Researcher: A phenylalanine sits in a loop of our target, a PEP-CTERM protein-sorting domain-containing protein from Burkholderiales, where it meets two helices of an 80-residue minibinder.

The target sequence is MKLHHIALAAIAAATFATQAQAAVFNGATTAGGNTFADYTSGSALSFDLDLASKAPITLNFTLESADFSGDAMTFNALVRNLSGLGFDSVRVSLSGITFAAPAGTITTDGFSGVSASTLTATEAMARFSPELTSEFYIGNPLANASAADWTLNLEGLKAGQQFSVTVAVPEPETYGLMAAGLGVMGLIARRRKAA

The starting binder is MELSPLEERLIDTLVQGFRNDVEMPEYYMKKYGISEEEVFRREAEAAIDSIRNGKPAGYSPEVLDLAERLLREALEEALA

In silico complex, binder last:
């Protein structure tokens, strides 16, 4: 990447005909066997995220001067649940940047649907019903007519600033004994009814 | 049939996604008291419905027909 960018910069300097560049991707922070692939094209940040666990993935970026030359910066991801666990929800959290209007989508294809969603300047959240064991889409990585990418707000930012996007499966809020007690009783009751 | 990179990503995602889903049916079976077959059928039906009723832009009818056919074949393999 760095050597390739140096060669492109040398060639592009002769013509000044440059393609729009996305922010520099500085790598991901991953755990729990989670992996990723970068499908970014121009200012459209796009990732596949393969979740072997509920551990979060954080994608790290540095803004470049080309990011401020006109094209909107967007984000999407195809997220695959390979953990063997059901996801109640997903949270997309921003650090060093905010979402711009209009809001993007979080959608599913499979057995589970999105039952609720919320949005703040730095967080988009969707709840799934039933709990999701399959893939879901942040934004519109597959050009589905019913989905829309998330737009990132560049106002007040400049080249060299860093930001991150974190995709996480929130754990149920833990309230000590209450969470443990209620969870065990809930599982027992549902297993008896399902059996 | 020659597929664009986007068309290939669509088909790979849906078909491989379904095949991954049928490897892990136990969660829904136990949670909701439904059979493995019912999990597989609902997953395939939801994916096919998303293809047909999502009003996909940029996909030809032939690509959508291919995606549906491959999903139905994968469902039959899972049910065998």
């Amino acid at each position: 990447m760095k050597l390739h960018h140096i060669a492109l910069a040398a060639i592009a300097a002769a013509t000044f005909a440059t393609q729009a560049q996305a922010a520099v991707f500085n790598g991901a922070t991953t755990a729990g066997g989670n992996t990723f692939a970068d499908y970014t094209s121009g200012s459209a940040l796009s990732f596949d995220l393969d979740l072997a666990s509920k551990a979060p993935i954080t994608l790290n970026f540095t803004l470049e001067s080309a990011d401020f030359s006109g094209d909107a910066m967007t984000f999407n991801a195809l997220v695959r649940n390979l953990s063997g666990l059901g996801f109640d929800s997903v949270r997309v959290s921003l650090s060093g940047i905010t979402f711009a209007a209009p809001a993007g989508t979080i959608t599913t294809d499979g057995f589970s649907g999105v039952s609720a969603s919320t949005l703040t300047a730095t967080e988009a959240m969707a709840r799934f019903s039933p709990e999701l064991t399959s893939e879901f889409y942040i934004g519109n990585p597959l050009a589905n007519a019913s989905a829309a990418d998330w737009t990132l707000n560049l106002e007040g930012l400049k080249a060299g600033q860093q930001f991150s996007v974190t995709v996480a499966v929130p754990e149920p809020e833990t309230y000590g004994l209450m969470a443990a007690g209620l969870g065990v009783m809930g599982l027992i009751a549902r297993r008896r009814k399902a059996a | 049939m020659e597929l664009s990179p986007l068309e290939e990503r669509l088909i790979d995602t849906l078909v491989q996604g379904f095949r991954n889903d049928v490897e892990m049916p136990e969660y829904y079976m136990k949670k909701y008291g439904i059979s493995e077959e019912e999990v597989f059928r609902r997953e395939a039906e939801a994916a096919i419905d998303s293809i047909r009723n999502g009003k996909p832009a940029g996909y030809s009818p032939e690509v959508l027909d291919l995606a549906e056919r491959l999903l139905r074949e994968a469902l039959e393999e899972a049910l065998a």

Modeller: All structures here, and the effect of every mutation, are inferred from computed predictions rather than measured.

Researcher: What does K31R do, in the binder's second helix?

Modeller: It is predicted to be tolerated, with no real change. Lys31 only grazes the target's Glu131, whereas arginine forms a salt bridge with it. Binder Tyr28 also trades a hydrogen bond to that glutamate's backbone for one to target Thr133. The parent, meaning the best design so far, stays as it is.

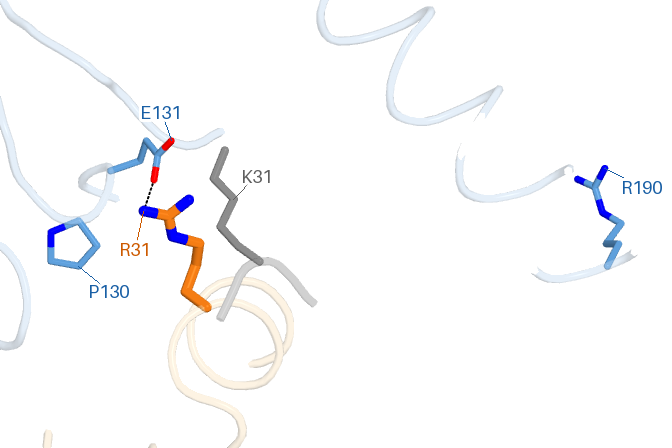
K31R is shown with target Pro130 and Glu131, the old side chain in gray, the new in orange and the target's residues in blue. Throughout, dashed lines are the polar contacts of just the one model drawn; some don't hold up in repeat predictions, and the text doesn't count them.

Researcher: And P56Y, in the loop after the third helix?

Modeller: Predicted affinity rises sharply, and this design becomes the parent. Proline hardly reaches target Ala145, but tyrosine lies against the target's Asp109 and Asn144 and hydrogen-bonds to the aspartate. Its binder neighbour Lys55 gains a salt bridge to Asp109 and a backbone hydrogen bond with Ala145, so the benefit may extend along the loop.

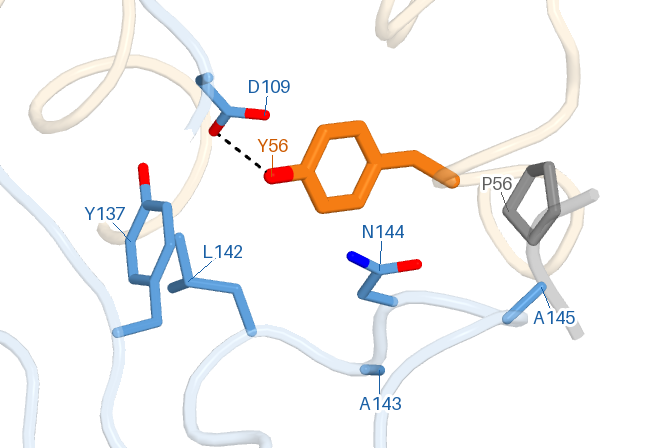
P56Y is shown with target Asp109, Asn144 and Ala145.

Researcher: What about leucine there, Y56L?

Modeller: That design is expected to be a weaker binder. Leucine still touches target Asn144 but loses both the packing and the hydrogen bond with Asp109. Hydrophobic bulk alone seems a poor substitute, so tyrosine stays.

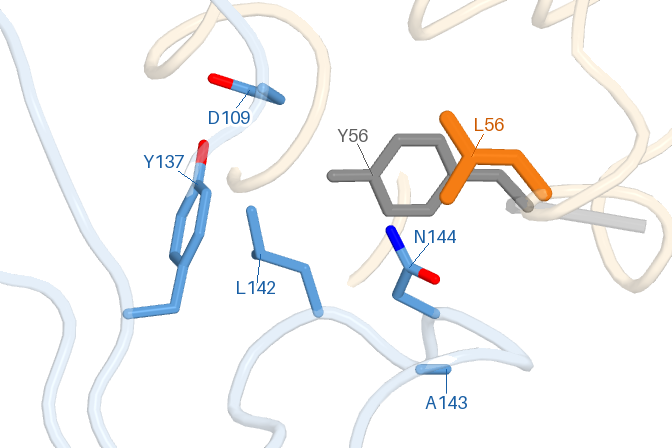
Y56L is shown with target Asp109, Leu142 and Asn144.

Researcher: How does Y56H compare?

Modeller: Predicted affinity falls, and tyrosine is again retained. Histidine hydrogen-bonds to target Asn144 instead of Asp109. Its shorter ring probably cannot span both residues as tyrosine does.

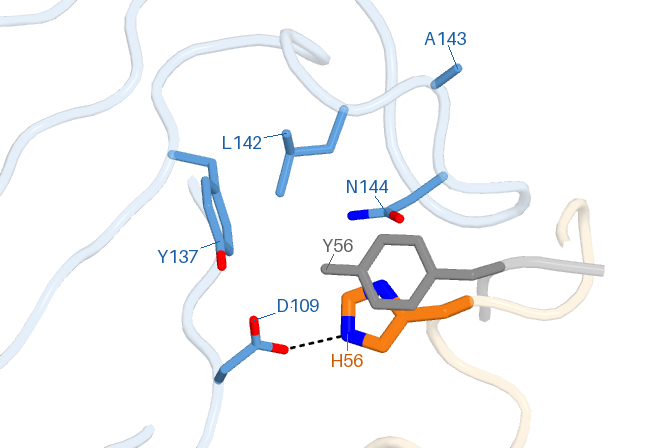
Y56H appears beside target Asp109, Ala143 and Asn144.

Researcher: What happens next door, with K55H?

Modeller: Predicted affinity holds steady, so the parent stands. Histidine gives up lysine's salt bridge to target Asp109 and its hydrogen bond to the Thr108 backbone. It keeps the Asn144 contact and the backbone pairing with Ala145, which may be enough in this parent.

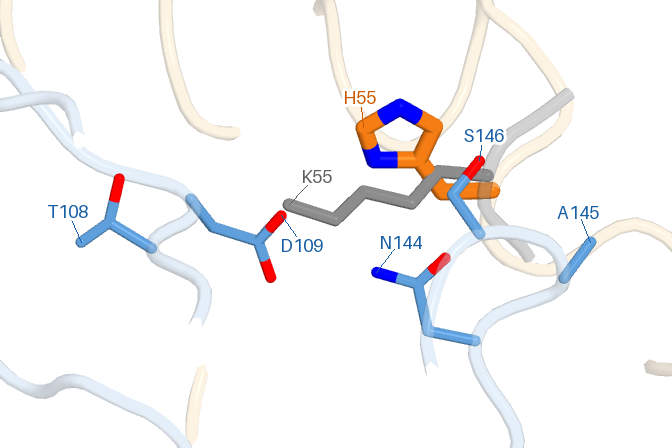
K55H is drawn with target Thr108, Asp109, Asn144 and Ala145.

Researcher: And R42F, in the third helix?

Modeller: The mutation is predicted to be tolerated, without an advantage, and is not kept. Arginine and phenylalanine both rest against the target's Phe111, and an aromatic ring apparently adds little to what the long arginine side chain supplies.

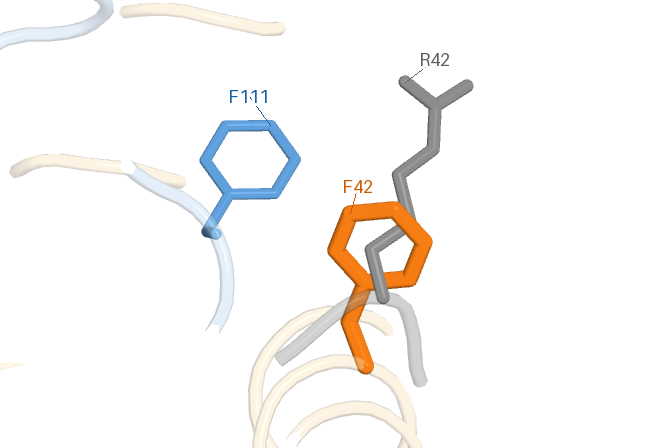
R42F is shown beside target Phe111.

Researcher: What does T13W do in the first helix?

Modeller: It is predicted to be damaging. Threonine fits against the target's Leu78, Glu135, Tyr137 and Leu142. Tryptophan also reaches Val79 and Arg80 and hydrogen-bonds to Tyr137, but the binder shifts, and its Leu14 and Ser50 lose interactions with target Asp109. The large ring probably costs more elsewhere than it gains locally, so Thr13 stays.

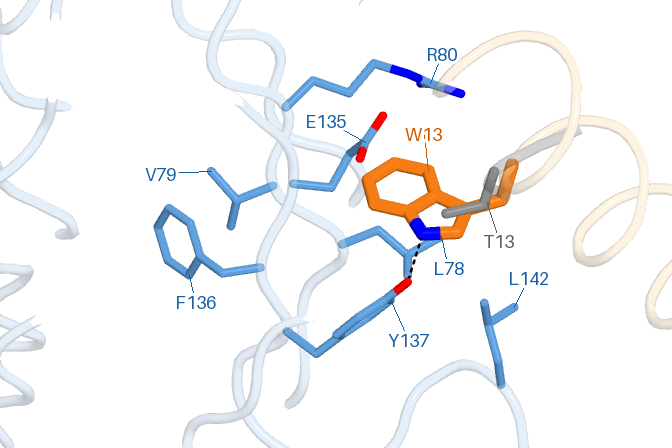
T13W appears among target Leu78, Arg80, Glu135, Tyr137 and Leu142.

Researcher: And the adjacent mutation, L14K?

Modeller: Predicted affinity rises, making this the new parent. Leucine merely leans on target Asp109, while lysine forms a salt bridge with it. A positive charge plausibly suits this acidic patch better than a hydrocarbon does.

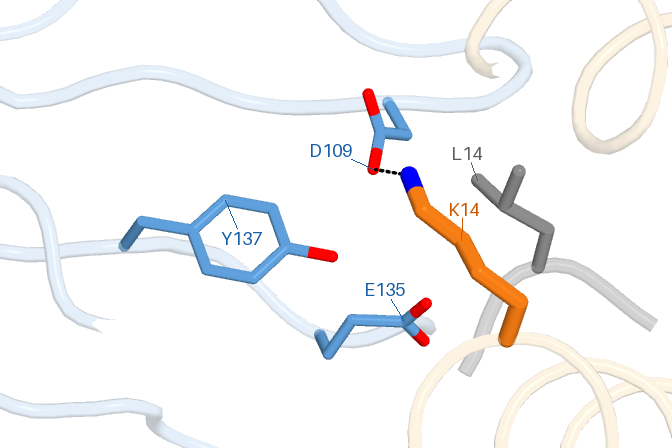
L14K is shown with target Asp109, Glu135 and Tyr137.

Researcher: Further along that helix, how does D21S fare?

Modeller: It is predicted to be advantageous and is carried forward. The binder's aspartate touches target Ser134 but sits close to the like charge of Glu135. Serine hydrogen-bonds to Thr133 and the Ser134 backbone. Binder Lys14 now bridges to Glu135 too, and binder Asn20 bonds to the backbone of target Asn81. Both relieved repulsion and new bonds may contribute.

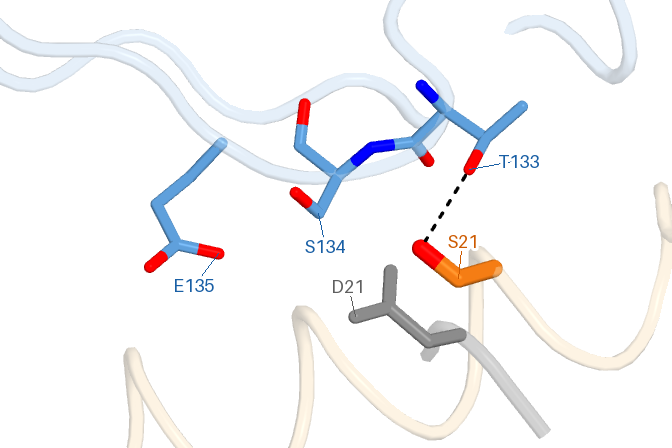
D21S is drawn with target Thr133, Ser134 and Glu135.

Researcher: What about A47Y, in the third helix?

Modeller: Predicted affinity is essentially unchanged, and alanine stays. It has no consistent target contact in this parent, whereas tyrosine meets the target's Asp109 and Gly110 and hydrogen-bonds to Ser134 and Glu135. However, binder Lys14 loses its bridge to Glu135 and binder Asn20 its backbone partner, so gains and losses may cancel.

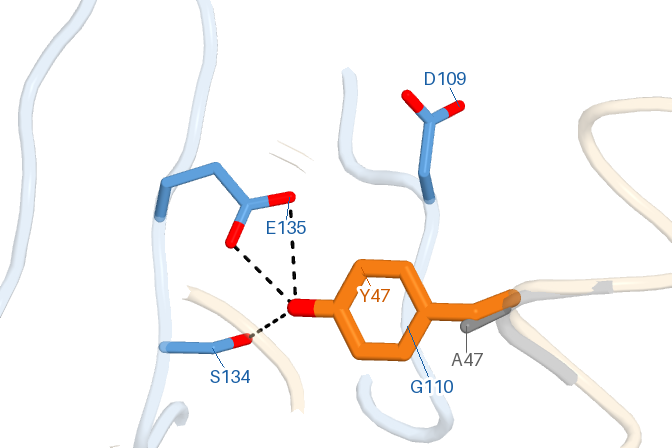
A47Y is shown with target Asp109, Gly110, Ser134 and Glu135.

Researcher: What if K14L puts leucine back in the first helix?

Modeller: Predicted affinity falls steeply, so lysine remains. Leucine still touches target Asp109 but cannot form the salt bridges to it and Glu135. The loss exceeds the earlier gain, perhaps because lysine engages both acids once the binder carries Ser21.

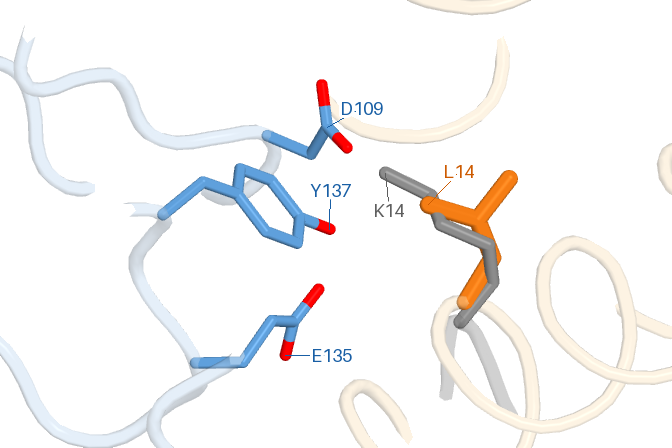
K14L appears with target Asp109, Glu135 and Tyr137.

Researcher: And Y28F, in the second helix?

Modeller: A weaker binder is expected, and the mutation is dropped. The ring still lies against the target's Phe111 and Pro130, but the hydrogen bonds to Thr133 and the Glu131 backbone disappear. With no other contacts changing, the hydroxyl is the likely difference.

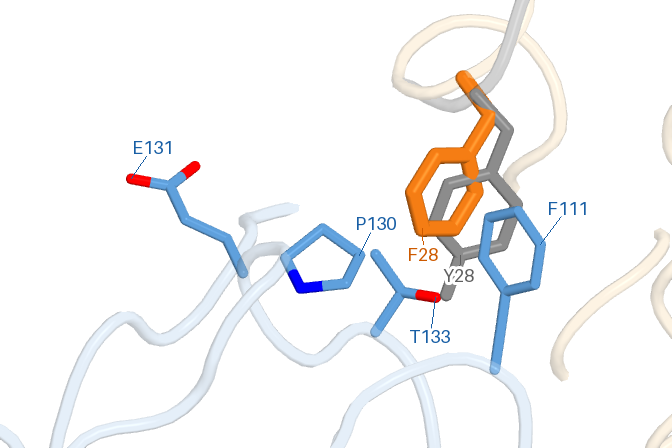
Y28F is shown with target Phe111, Pro130, Glu131 and Thr133, the old binder overlaid on the new pose.

Researcher: Back in the loop, what does K55M do?

Modeller: It is predicted to be damaging, so Lys55 stays. Methionine retains the contacts with target Asn144 and Ala145 but loses the Asp109 salt bridge. Histidine loses that bridge without a penalty in an earlier parent, so charge alone is no explanation. Here binder Lys14 also loses its bridge to target Glu135, which may matter.

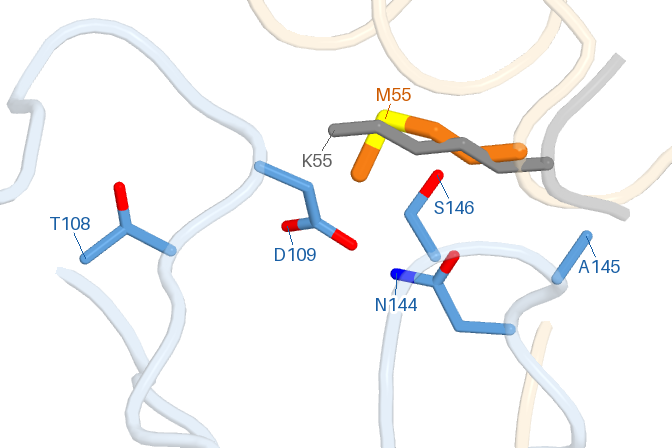
K55M is drawn with target Asp109, Asn144 and Ala145.

Researcher: How does N20V fare, in the first helix?

Modeller: This design is expected to be a much weaker binder and is set aside. Valine touches target Leu82 but cannot make asparagine's hydrogen bond to the Asn81 backbone. Binder Lys14, Ser21 and Met24 each lose an interaction too, suggesting that asparagine helps seat this stretch.

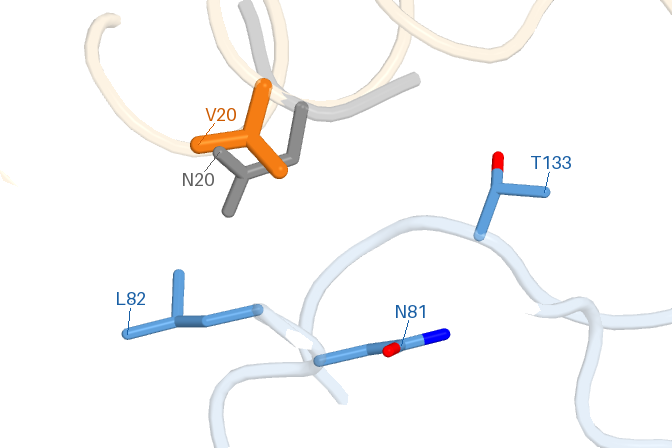
N20V is shown with target Asn81, Leu82 and Thr133.

Researcher: And Y56T, in the loop?

Modeller: Predicted affinity falls a long way, leaving the parent in place. Threonine only brushes the target's Ala143 and Asn144, where tyrosine covers Asp109, Leu142 and Asn144. It has a hydroxyl, but seemingly on too short a side chain to reach the aspartate. Binder Lys14, Asn20 and Ser21 lose polar contacts as well.

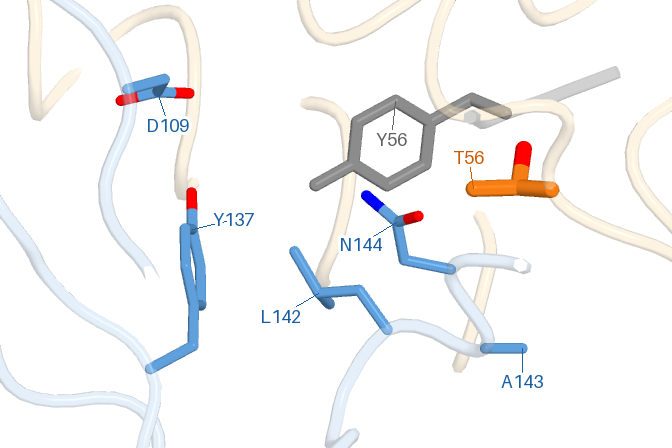
Y56T appears with target Asp109, Leu142, Ala143 and Asn144.

Researcher: What about N20Y, in the first helix?

Modeller: It is predicted to be damaging, though less so than valine, and asparagine stays. Tyrosine likewise exchanges the bond to target Asn81 for contact with Leu82, and binder Ser21 again loses its bond to target Thr133. Packing seems not to replace those hydrogen bonds.

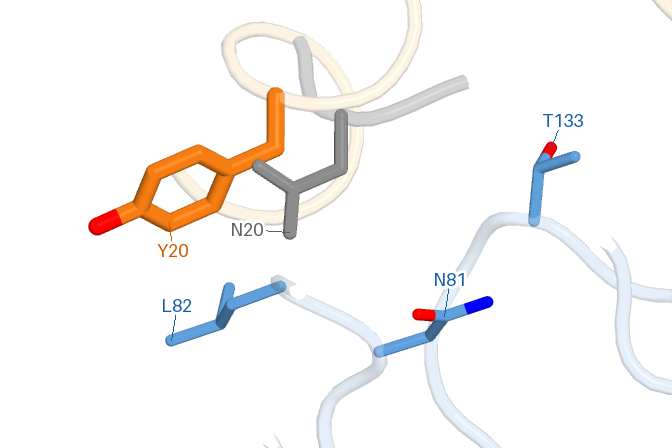
N20Y is drawn with target Asn81, Leu82 and Thr133.

Researcher: Which design ranks highest overall?

Modeller: The one combining L14K, D21S and P56Y, which is expected to be a much stronger binder than the start and has a confidently predicted interface.

Its sequence is MELSPLEERLIDTKVQGFRNSVEMPEYYMKKYGISEEEVFRREAEAAIDSIRNGKYAGYSPEVLDLAERLLREALEEALA

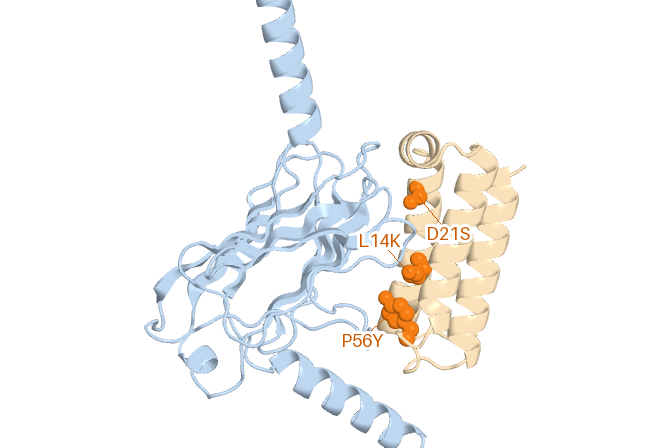
The final complex is shown with the target in pale blue, the binder in pale orange and the side chains that differ from the start as orange spheres.

Researcher: So what does this target want from a binder?

Modeller: The predictions favor complementing the target's acidic Asp109 and Glu135. On the binder, that means lysine at 14 to bridge both, a small neutral hydrogen-bonding residue at 21, and tyrosine at 56 to reach Asp109 while lying against Leu142 and Asn144. They also favor hydrogen bonds to the target's backbone from Asn20 and Tyr28, whose ring meets target Phe111, along with a compact residue at 13 and lysine over methionine at 55.

They disfavor an acid at 21, leucine at 14, tryptophan at 13, shorter side chains at 56, and giving up the hydrogen bonds at 20 or 28. Extra contacts, as at 31 and 47, do not by themselves raise predicted affinity.